The target was an R3H domain-containing protein from Candidatus Woykebacteria, possibly a single domain of it: MAAEKPNEKIEKEAQDLIAELIKMLGIEAKAQVTVSSELIKIDIDGQDLGLLIGRRGENIESLQLLLGLILNKKLSGDTWQPVLIDVGGWRKAQEESLRSLVERQVAKLSAGRGWVELPPMPPAQRRVVHVLVSEHKGLESESTGEEPNRFVVIKSVGKG

The starting binder was a nanobody: QVQLQESGGGSVQAGGSLKLSCAASGRTFSNYQMGWFRQAPGQDREFVATISSRGVTLYADSVKGRFTISRDNAKNTGYLQMNSLKPEDTAVYYCAANTISGLLNPEDYEYWGQGTQVTVSS

Computed backbone of the complex, before any changes:
């Protein structure tokens, strides 16, 4: 009930910190911070958020750890409050990027190619590609190669 | 520029085996898709097998299970292992290369070898 002072202070500290980061990165985004007794949640929404996310979310994970260290150093409590960053639409943006890639490669098949090879990518991304290819009539896909160079091959089933 | 030279052709009895080689010189072979085509007298050149620069293979239905394409990028050489040969496999076999993956038609391949004769007797 008197939590407005401690939680409100840490909300302001977190808001200022993430806003400065967004400015330094030169991206158009807004952040909303929510502090509970369990965690500090930072919701980021905007345009061109790929730099915040990084490949496979590695930048977000590092940012969560770093902001957690900074913000918890400013707390006077005994309990660590983890930071959770949720970048709106990052999974959707990743899927849209993979969909664009699949569509460009599939178009090459209809130009008389028997198959196309996508760049190497992690298993989670390859699964998304397989689902996307399954949406196309007359195509099949297969993962091949060894990690970290494993990639998807897309080919026509009814080649003439 | 890539120059291709086939070897390993010859005569064999039906049911026998041959291994063709395609030696590449000039530029680095590892960036090229390599294919094998064959041409019997009076016929058009037909696709046999291909292997991409990253090792993806595709075979004509008539040779699946009998032929195996491979490559050794350190030696700039491609191979076609031909097992269970039949008289209808008799043809001049050509090695071909191109930098673009996935091409199946002979007219799309930029570089060609001279060909090697394979003859399979009854």
């Amino acid at each position: 009930m008197a939590a407005e002072k401690p939680n409100e202070k840490i909300e302001k500290e977190a808001q200022d910190l993430i806003a400065e980061l967004i400015k330094m990165l030169g991206i158009e985004a807004k952040a909303q911070v929510t502090v509970s007794s369990e965690l500090i949640k930072i919701d980021i929404d905007g345009q061109d958020l790929g730099l915040l996310i990084g490949r496979r979310g590695e930048n977000i994970e590092s940012l969560q750890l770093l902001l957690g260290l900074i913000l918890n150093k400013k707390l006077s409590g005994d309990t660590w409050q983890p930071v959770l960053i949720d970048v709106g639409g990052w999974r959707k943006a990743q899927e849209e990027s993979l969909r664009s890639l699949v569509e460009r490669q599939v178009a090459k098949l209809s130009a008389g190619r028997g198959w196309v090879e996508l760049p190497p990518m992690p298993p989670a991304q390859r699964r998304v590609v397989h689902v996307l290819v399954s949406e196309h009539k007359g195509l099949e896909s297969e993962s091949t190669g060894e990690e970290p160079n494993r990639f998807v091959v897309i080919k026509s089933v009814g080649k003439g | 520029q890539v120059q291709l030279q086939e070897s390993g052709g010859g005569s064999v009895q039906a049911g026998g085996s041959l291994k063709l080689s395609c030696a590449a010189s000039g530029r680095t072979f590892s960036n090229y898709q390599m294919g094998w085509f064959r041409q019997a007298p009076g016929q058009d050149r037909e696709f046999v097998a291909t292997i991409s620069s990253r090792g993806v293979t595709l075979y004509a239905d008539s040779v699946k299970g009998r032929f195996t394409i491979s490559r050794d990028n350190a030696k700039n050489t491609g191979y076609l292992q031909m097992n269970s040969l039949k008289p209808e496999d008799t043809a001049v076999y050509y090695c071909a290369a191109n930098t673009i993956s996935g091409l199946l038609n002979p007219e799309d391949y930029e570089y060609w070898g001279q060909g090697t004769q394979v003859t399979v007797s009854s």

The site centred on a target strand and its neighbouring loops. Numbered sequentially along each chain, binder residues Q33 (CDR1) and T50, V56 and L58 (CDR2) surrounded the target's W115. Binder S52 and R54 made polar contacts with target E117, while CDR3 met the target loop containing R113 and G114. All structures and binding effects described here came from computational prediction, not laboratory measurement.

## Variant 1

Let's begin with Q33L, N98T and E110D. Together they hurt predicted binding. Binder Q33 had rested against target W115, whereas N98 and E110 had no steady target partner. The variant could not be placed reliably, so its contacts offered no explanation. The starting sequence remained the working design.

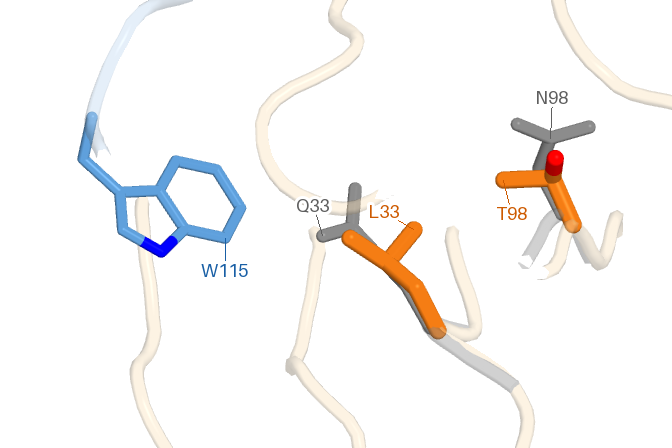
Q33L and N98T with target W115; old side chains are gray, new ones orange and target residues blue. Each close-up shows one of several predicted models, with close polar atoms joined by dashes; only those that persist from model to model count as bonds in the text.

## Variant 2

Per the model, binding after Q33N, R54A and I100L moved downward. Binder R54 had formed a salt bridge with target E117, hydrogen-bonded to the L118 backbone and leaned on F151. Alanine lacks that charge and reach, a plausible reason the binding mode became uncertain, although the mutations beside target W115 and R113 may have contributed. None was kept.

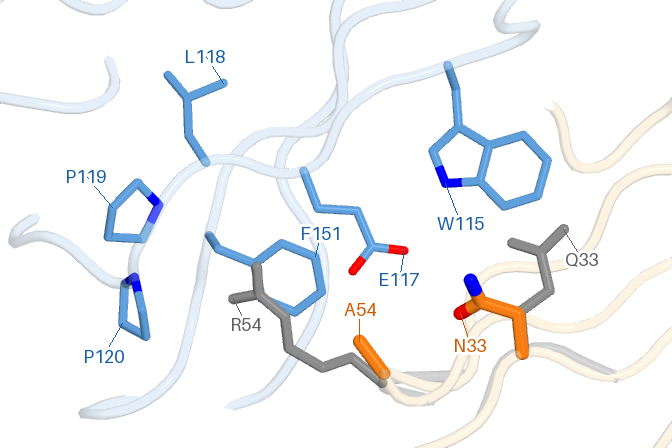
R54A and Q33N, laid onto the earlier pose, with target W115, E117, L118 and F151.

## Variant 3

With R54Y and S101Q, the complex was predicted to form less readily. No dependable arrangement emerged, and both mutations were dropped. Tyrosine might suit target F151, but it cannot replace arginine's salt bridge to E117. Binder S101 had bonded to target R113 through its backbone, making glutamine's effect harder to judge.

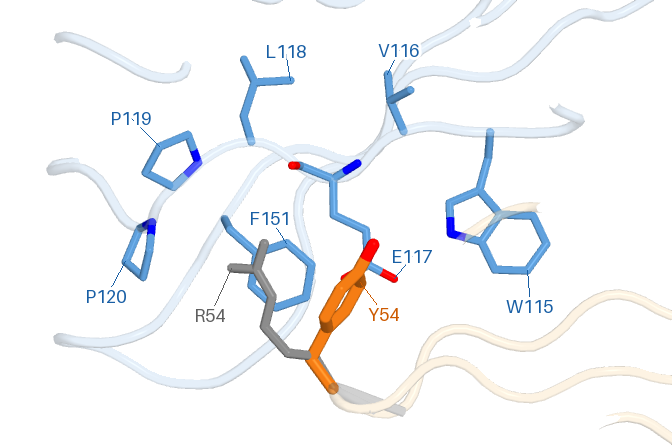
R54Y, laid onto the earlier pose, with target E117, L118 and F151.

## Variant 4

All told, the variant carrying Q33V and G102S was predicted to bind more weakly, and it was set aside. Binder G102 had shared a backbone hydrogen bond with target G114; the new contacts were uncertain. Adding a side chain may have disturbed that close approach, though the valine near target W115 could also have mattered.

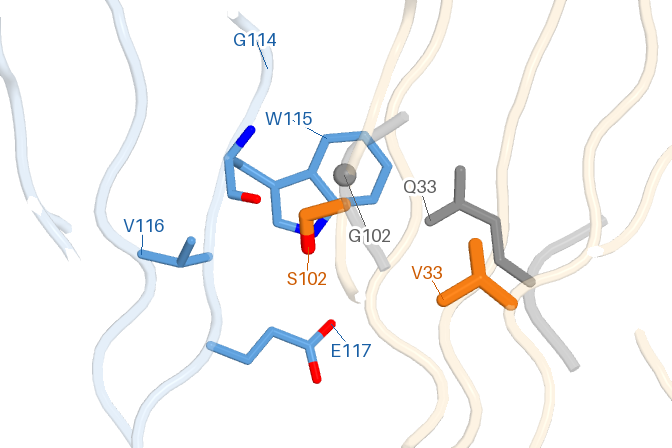
G102S and Q33V with target G114 and W115.

## Variant 5

The variant with T50V and I100E showed better predicted binding and became the working design. Binder I100 had only grazed target R113, whereas E100 lay against it and formed a salt bridge. V50 preserved the contact with target W115 while exchanging a hydroxyl for a methyl, a sensible match for an aromatic ring. Either mutation, or both, could explain the gain.

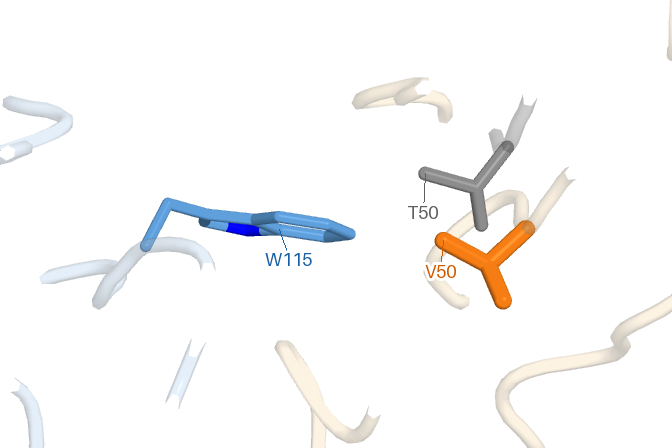
T50V with target W115.

## Variant 6

Consider L103H and L104I. They left predicted binding about the same, so the working design stood. Binder H103 lay against target R113, as leucine had. I104 traded contact with target G114 for packing and a backbone hydrogen bond at G112. Target W115 also gained binder S101 as a neighbour and lost S52. These exchanges may have cancelled out.

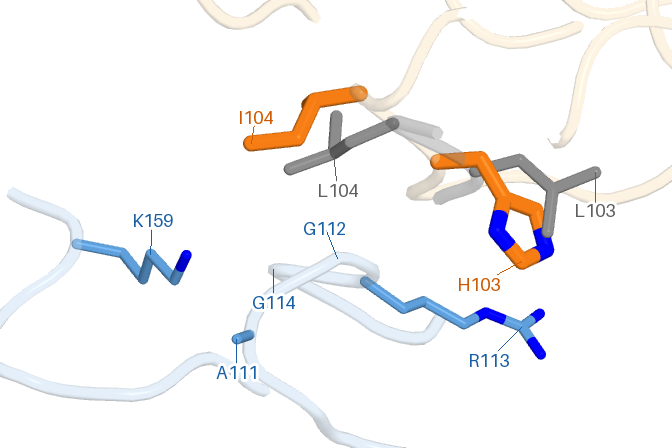
L104I and L103H with target G112, R113 and G114.

## Variant 7

After V50Y and S52W, modelled binding moved sharply downward, and neither was retained. Both original binder residues had touched target W115, and S52 had hydrogen-bonded to E117. Introducing large rings removed the serine hydroxyl and probably crowded the site, though no trustworthy pose was available to show this.

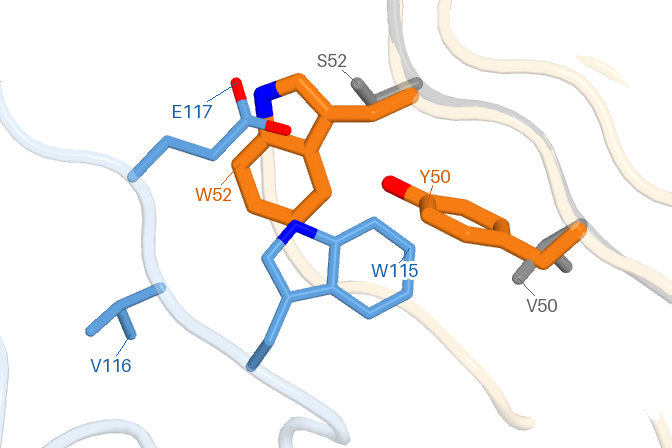
S52W and V50Y, laid onto the earlier pose, with target W115 and E117.

## Variant 8

With S52M and V56F, the complex was expected to form far less readily. Its geometry was unresolved, and the pair was discarded. Binder V56 had nestled among target W115, E117 and F151, where phenylalanine may have been too bulky. Methionine also could not reproduce S52's hydrogen bond to target E117.

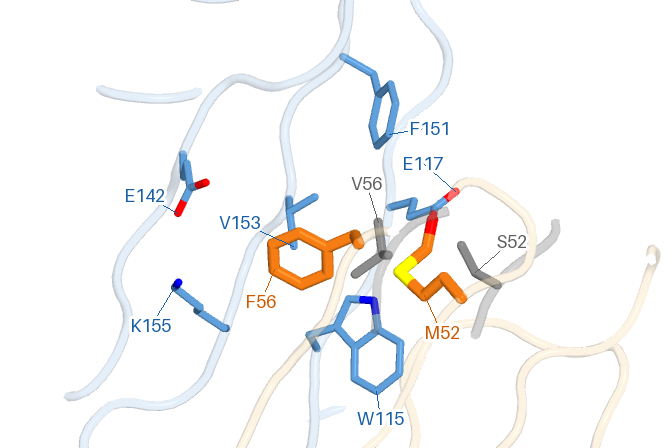
V56F and S52M with target W115, E117, F151 and V153.

## Variant 9

Overall, the L58F and L104I variant was predicted to bind more strongly, and it became the working design. Binder L58 had contacted target W115; the broader phenylalanine also reached G114, K159 and G160. Nearby, binder Y59 gained a backbone hydrogen bond with target G160, and binder K64 settled against that same glycine. I104 simply maintained contact with target G114. This pattern pointed toward F58, although it was never tested alone.

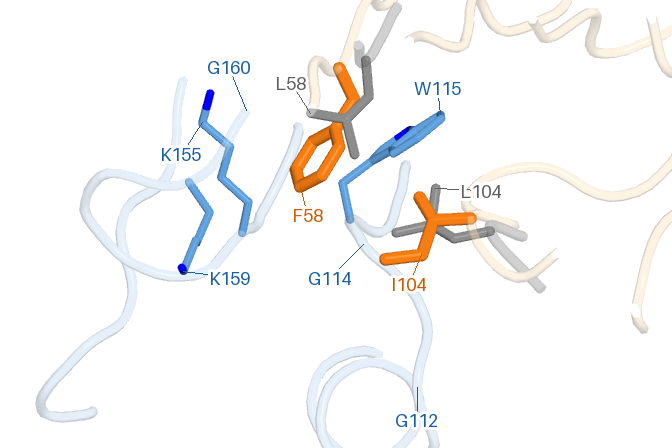
L58F and L104I with target G114, W115, K159 and G160.

## Variant 10

The variant with Y59K and S101F showed much poorer predicted binding and was dropped. Binder Y59 and S101 had made backbone hydrogen bonds to target G160 and R113, respectively, and Y59 had also rested on G160. Losing the tyrosine may have loosened that edge, but without a reliable structure the cause stayed open.

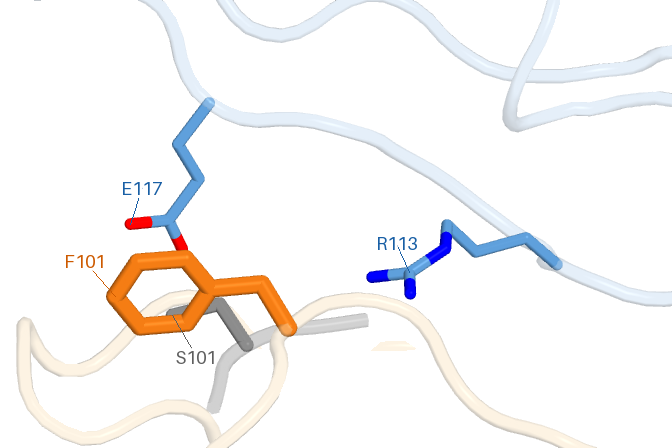
S101F with target R113 and E117.

## Variant 11

Now take S52G and F58L. They hurt predicted binding and were not carried forward. Binder G52 lost the hydrogen bond to target E117 and scarcely reached W115. L58 still touched target G114 and W115 but no longer K159 or G160, and binder Y59 and K64 also let go of G160. Binder L103 lost target R113 as well. New contacts, from binder T57 to target K155 and binder I104 to target G112, apparently did not compensate.

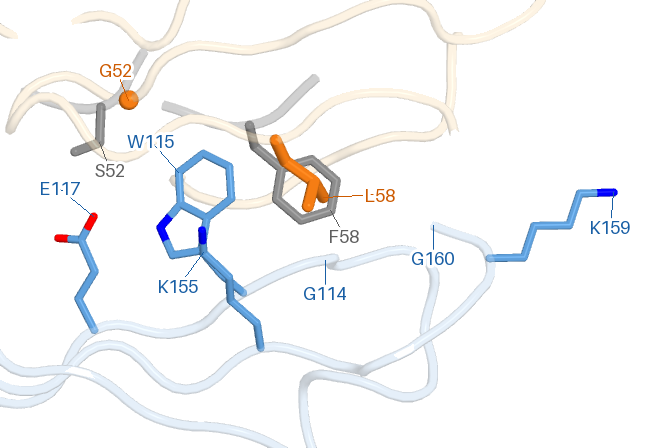
F58L and S52G with target W115, E117, K159 and G160.

## Variant 12

Per the model, binding after V56M, S101D and G102S fell steeply, leaving the working design unchanged. Binder V56 had fitted against target W115, E117, F151 and V153, while S101 and G102 had bonded to the target's R113–G114 loop. The new placement was uncertain. A longer side chain, an added charge or the loss of glycine could each have been responsible.

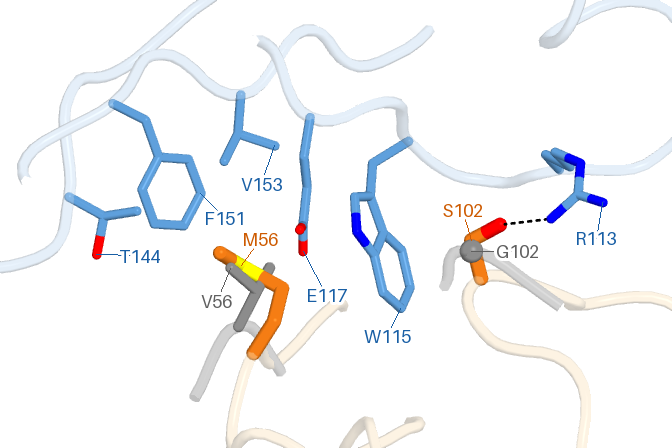
V56M and G102S with target R113, W115, E117, F151 and V153.

## Variant 13

With Q33D, S53A and L103H, the complex was predicted to form more readily, and all three entered the working design. Binder H103 kept leucine's contact with target R113 and added a hydrogen bond, which its polar ring allows. D33 only brushed target W115, suggesting that glutamine's packing was dispensable here, and binder position 53 had no steady contact before or after. The new bond was a plausible contributor, but it had not appeared with H103 in variant 6 and may depend on the surrounding sequence.

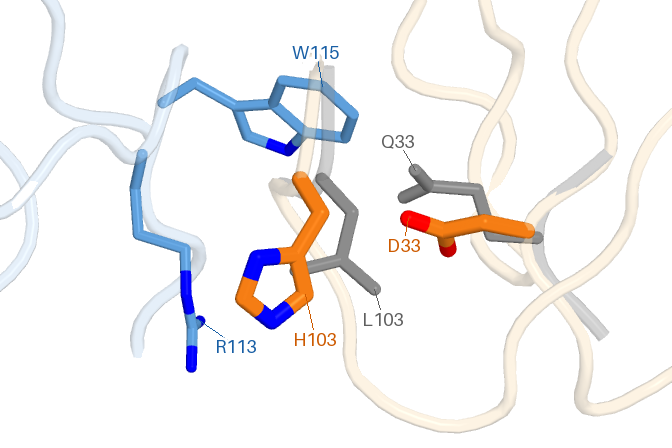
L103H and Q33D with target R113 and W115.

## Variant 14

All told, the Y59V and G102I variant bound far more weakly in the prediction and was discarded. Binder Y59 and G102 had paired backbone to backbone with target G160 and G114, and no convincing pose survived their replacement. Branched side chains may have distorted those pairings. Every variant replacing G102 had fared poorly, though always alongside other mutations.

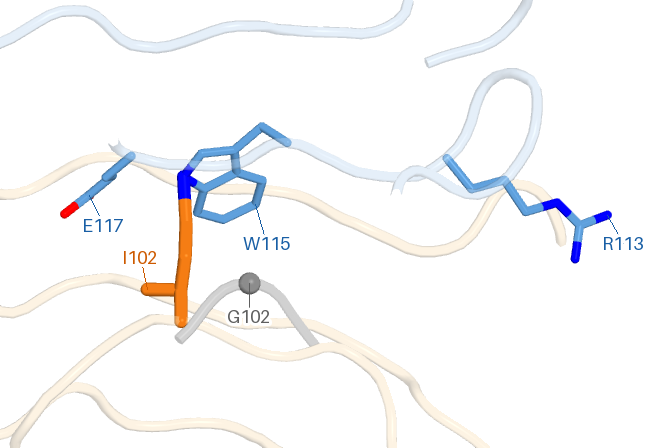
G102I with target R113, W115 and E117.

## Variant 15

The variant with Y59W and S101F showed much poorer computed binding and was not kept. Binder F101 retained the backbone bond to target R113 and added contacts with V116 and E117. W59, however, had no steady partner, binder K64 left target G160, and binder D61 lost its salt bridge with target K159. Release of this edge seemed the likelier cause.

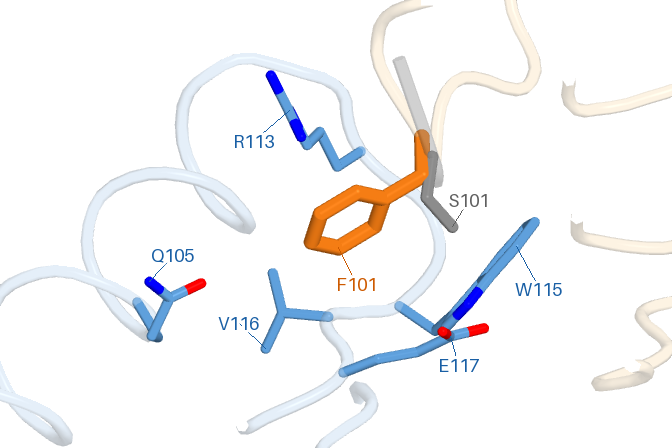
S101F with target R113, V116 and E117.

## The resulting design

Variant 13 was the best overall, with far better predicted binding than the start and a confidently modelled interface. It carried Q33D, T50V, S53A, L58F, I100E, L103H and L104I: QVQLQESGGGSVQAGGSLKLSCAASGRTFSNYDMGWFRQAPGQDREFVAVISARGVTFYADSVKGRFTISRDNAKNTGYLQMNSLKPEDTAVYYCAANTESGHINPEDYEYWGQGTQVTVSS

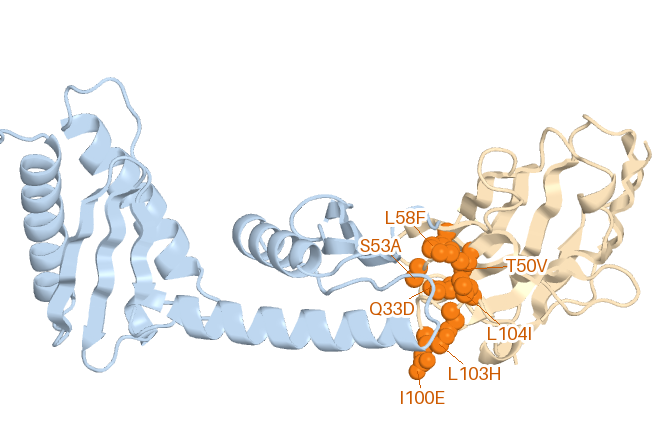
The final complex, with the target pale blue, the binder pale orange and side chains that differ from the start as orange spheres.

Because mutations always came in groups, the preferences at individual positions are inferences. Around target W115, the predictions favored compact hydrophobic residues at binder positions 50 and 56, with phenylalanine at 58 reaching toward target K159 and G160. Binder Y59, D61 and K64 supported that edge. Target E117 was matched by a small hydroxyl at binder position 52 and arginine at 54. The target's R113–G114 loop was matched by the binder's acidic E100, hydrogen-bonding H103 and aliphatic I104, along with backbone bonds from S101 and G102.

The predictions disfavored designs that put bulky residues at binder positions 50, 52 or 56, removed the polar partners of target E117, or replaced binder Y59, S101 or G102.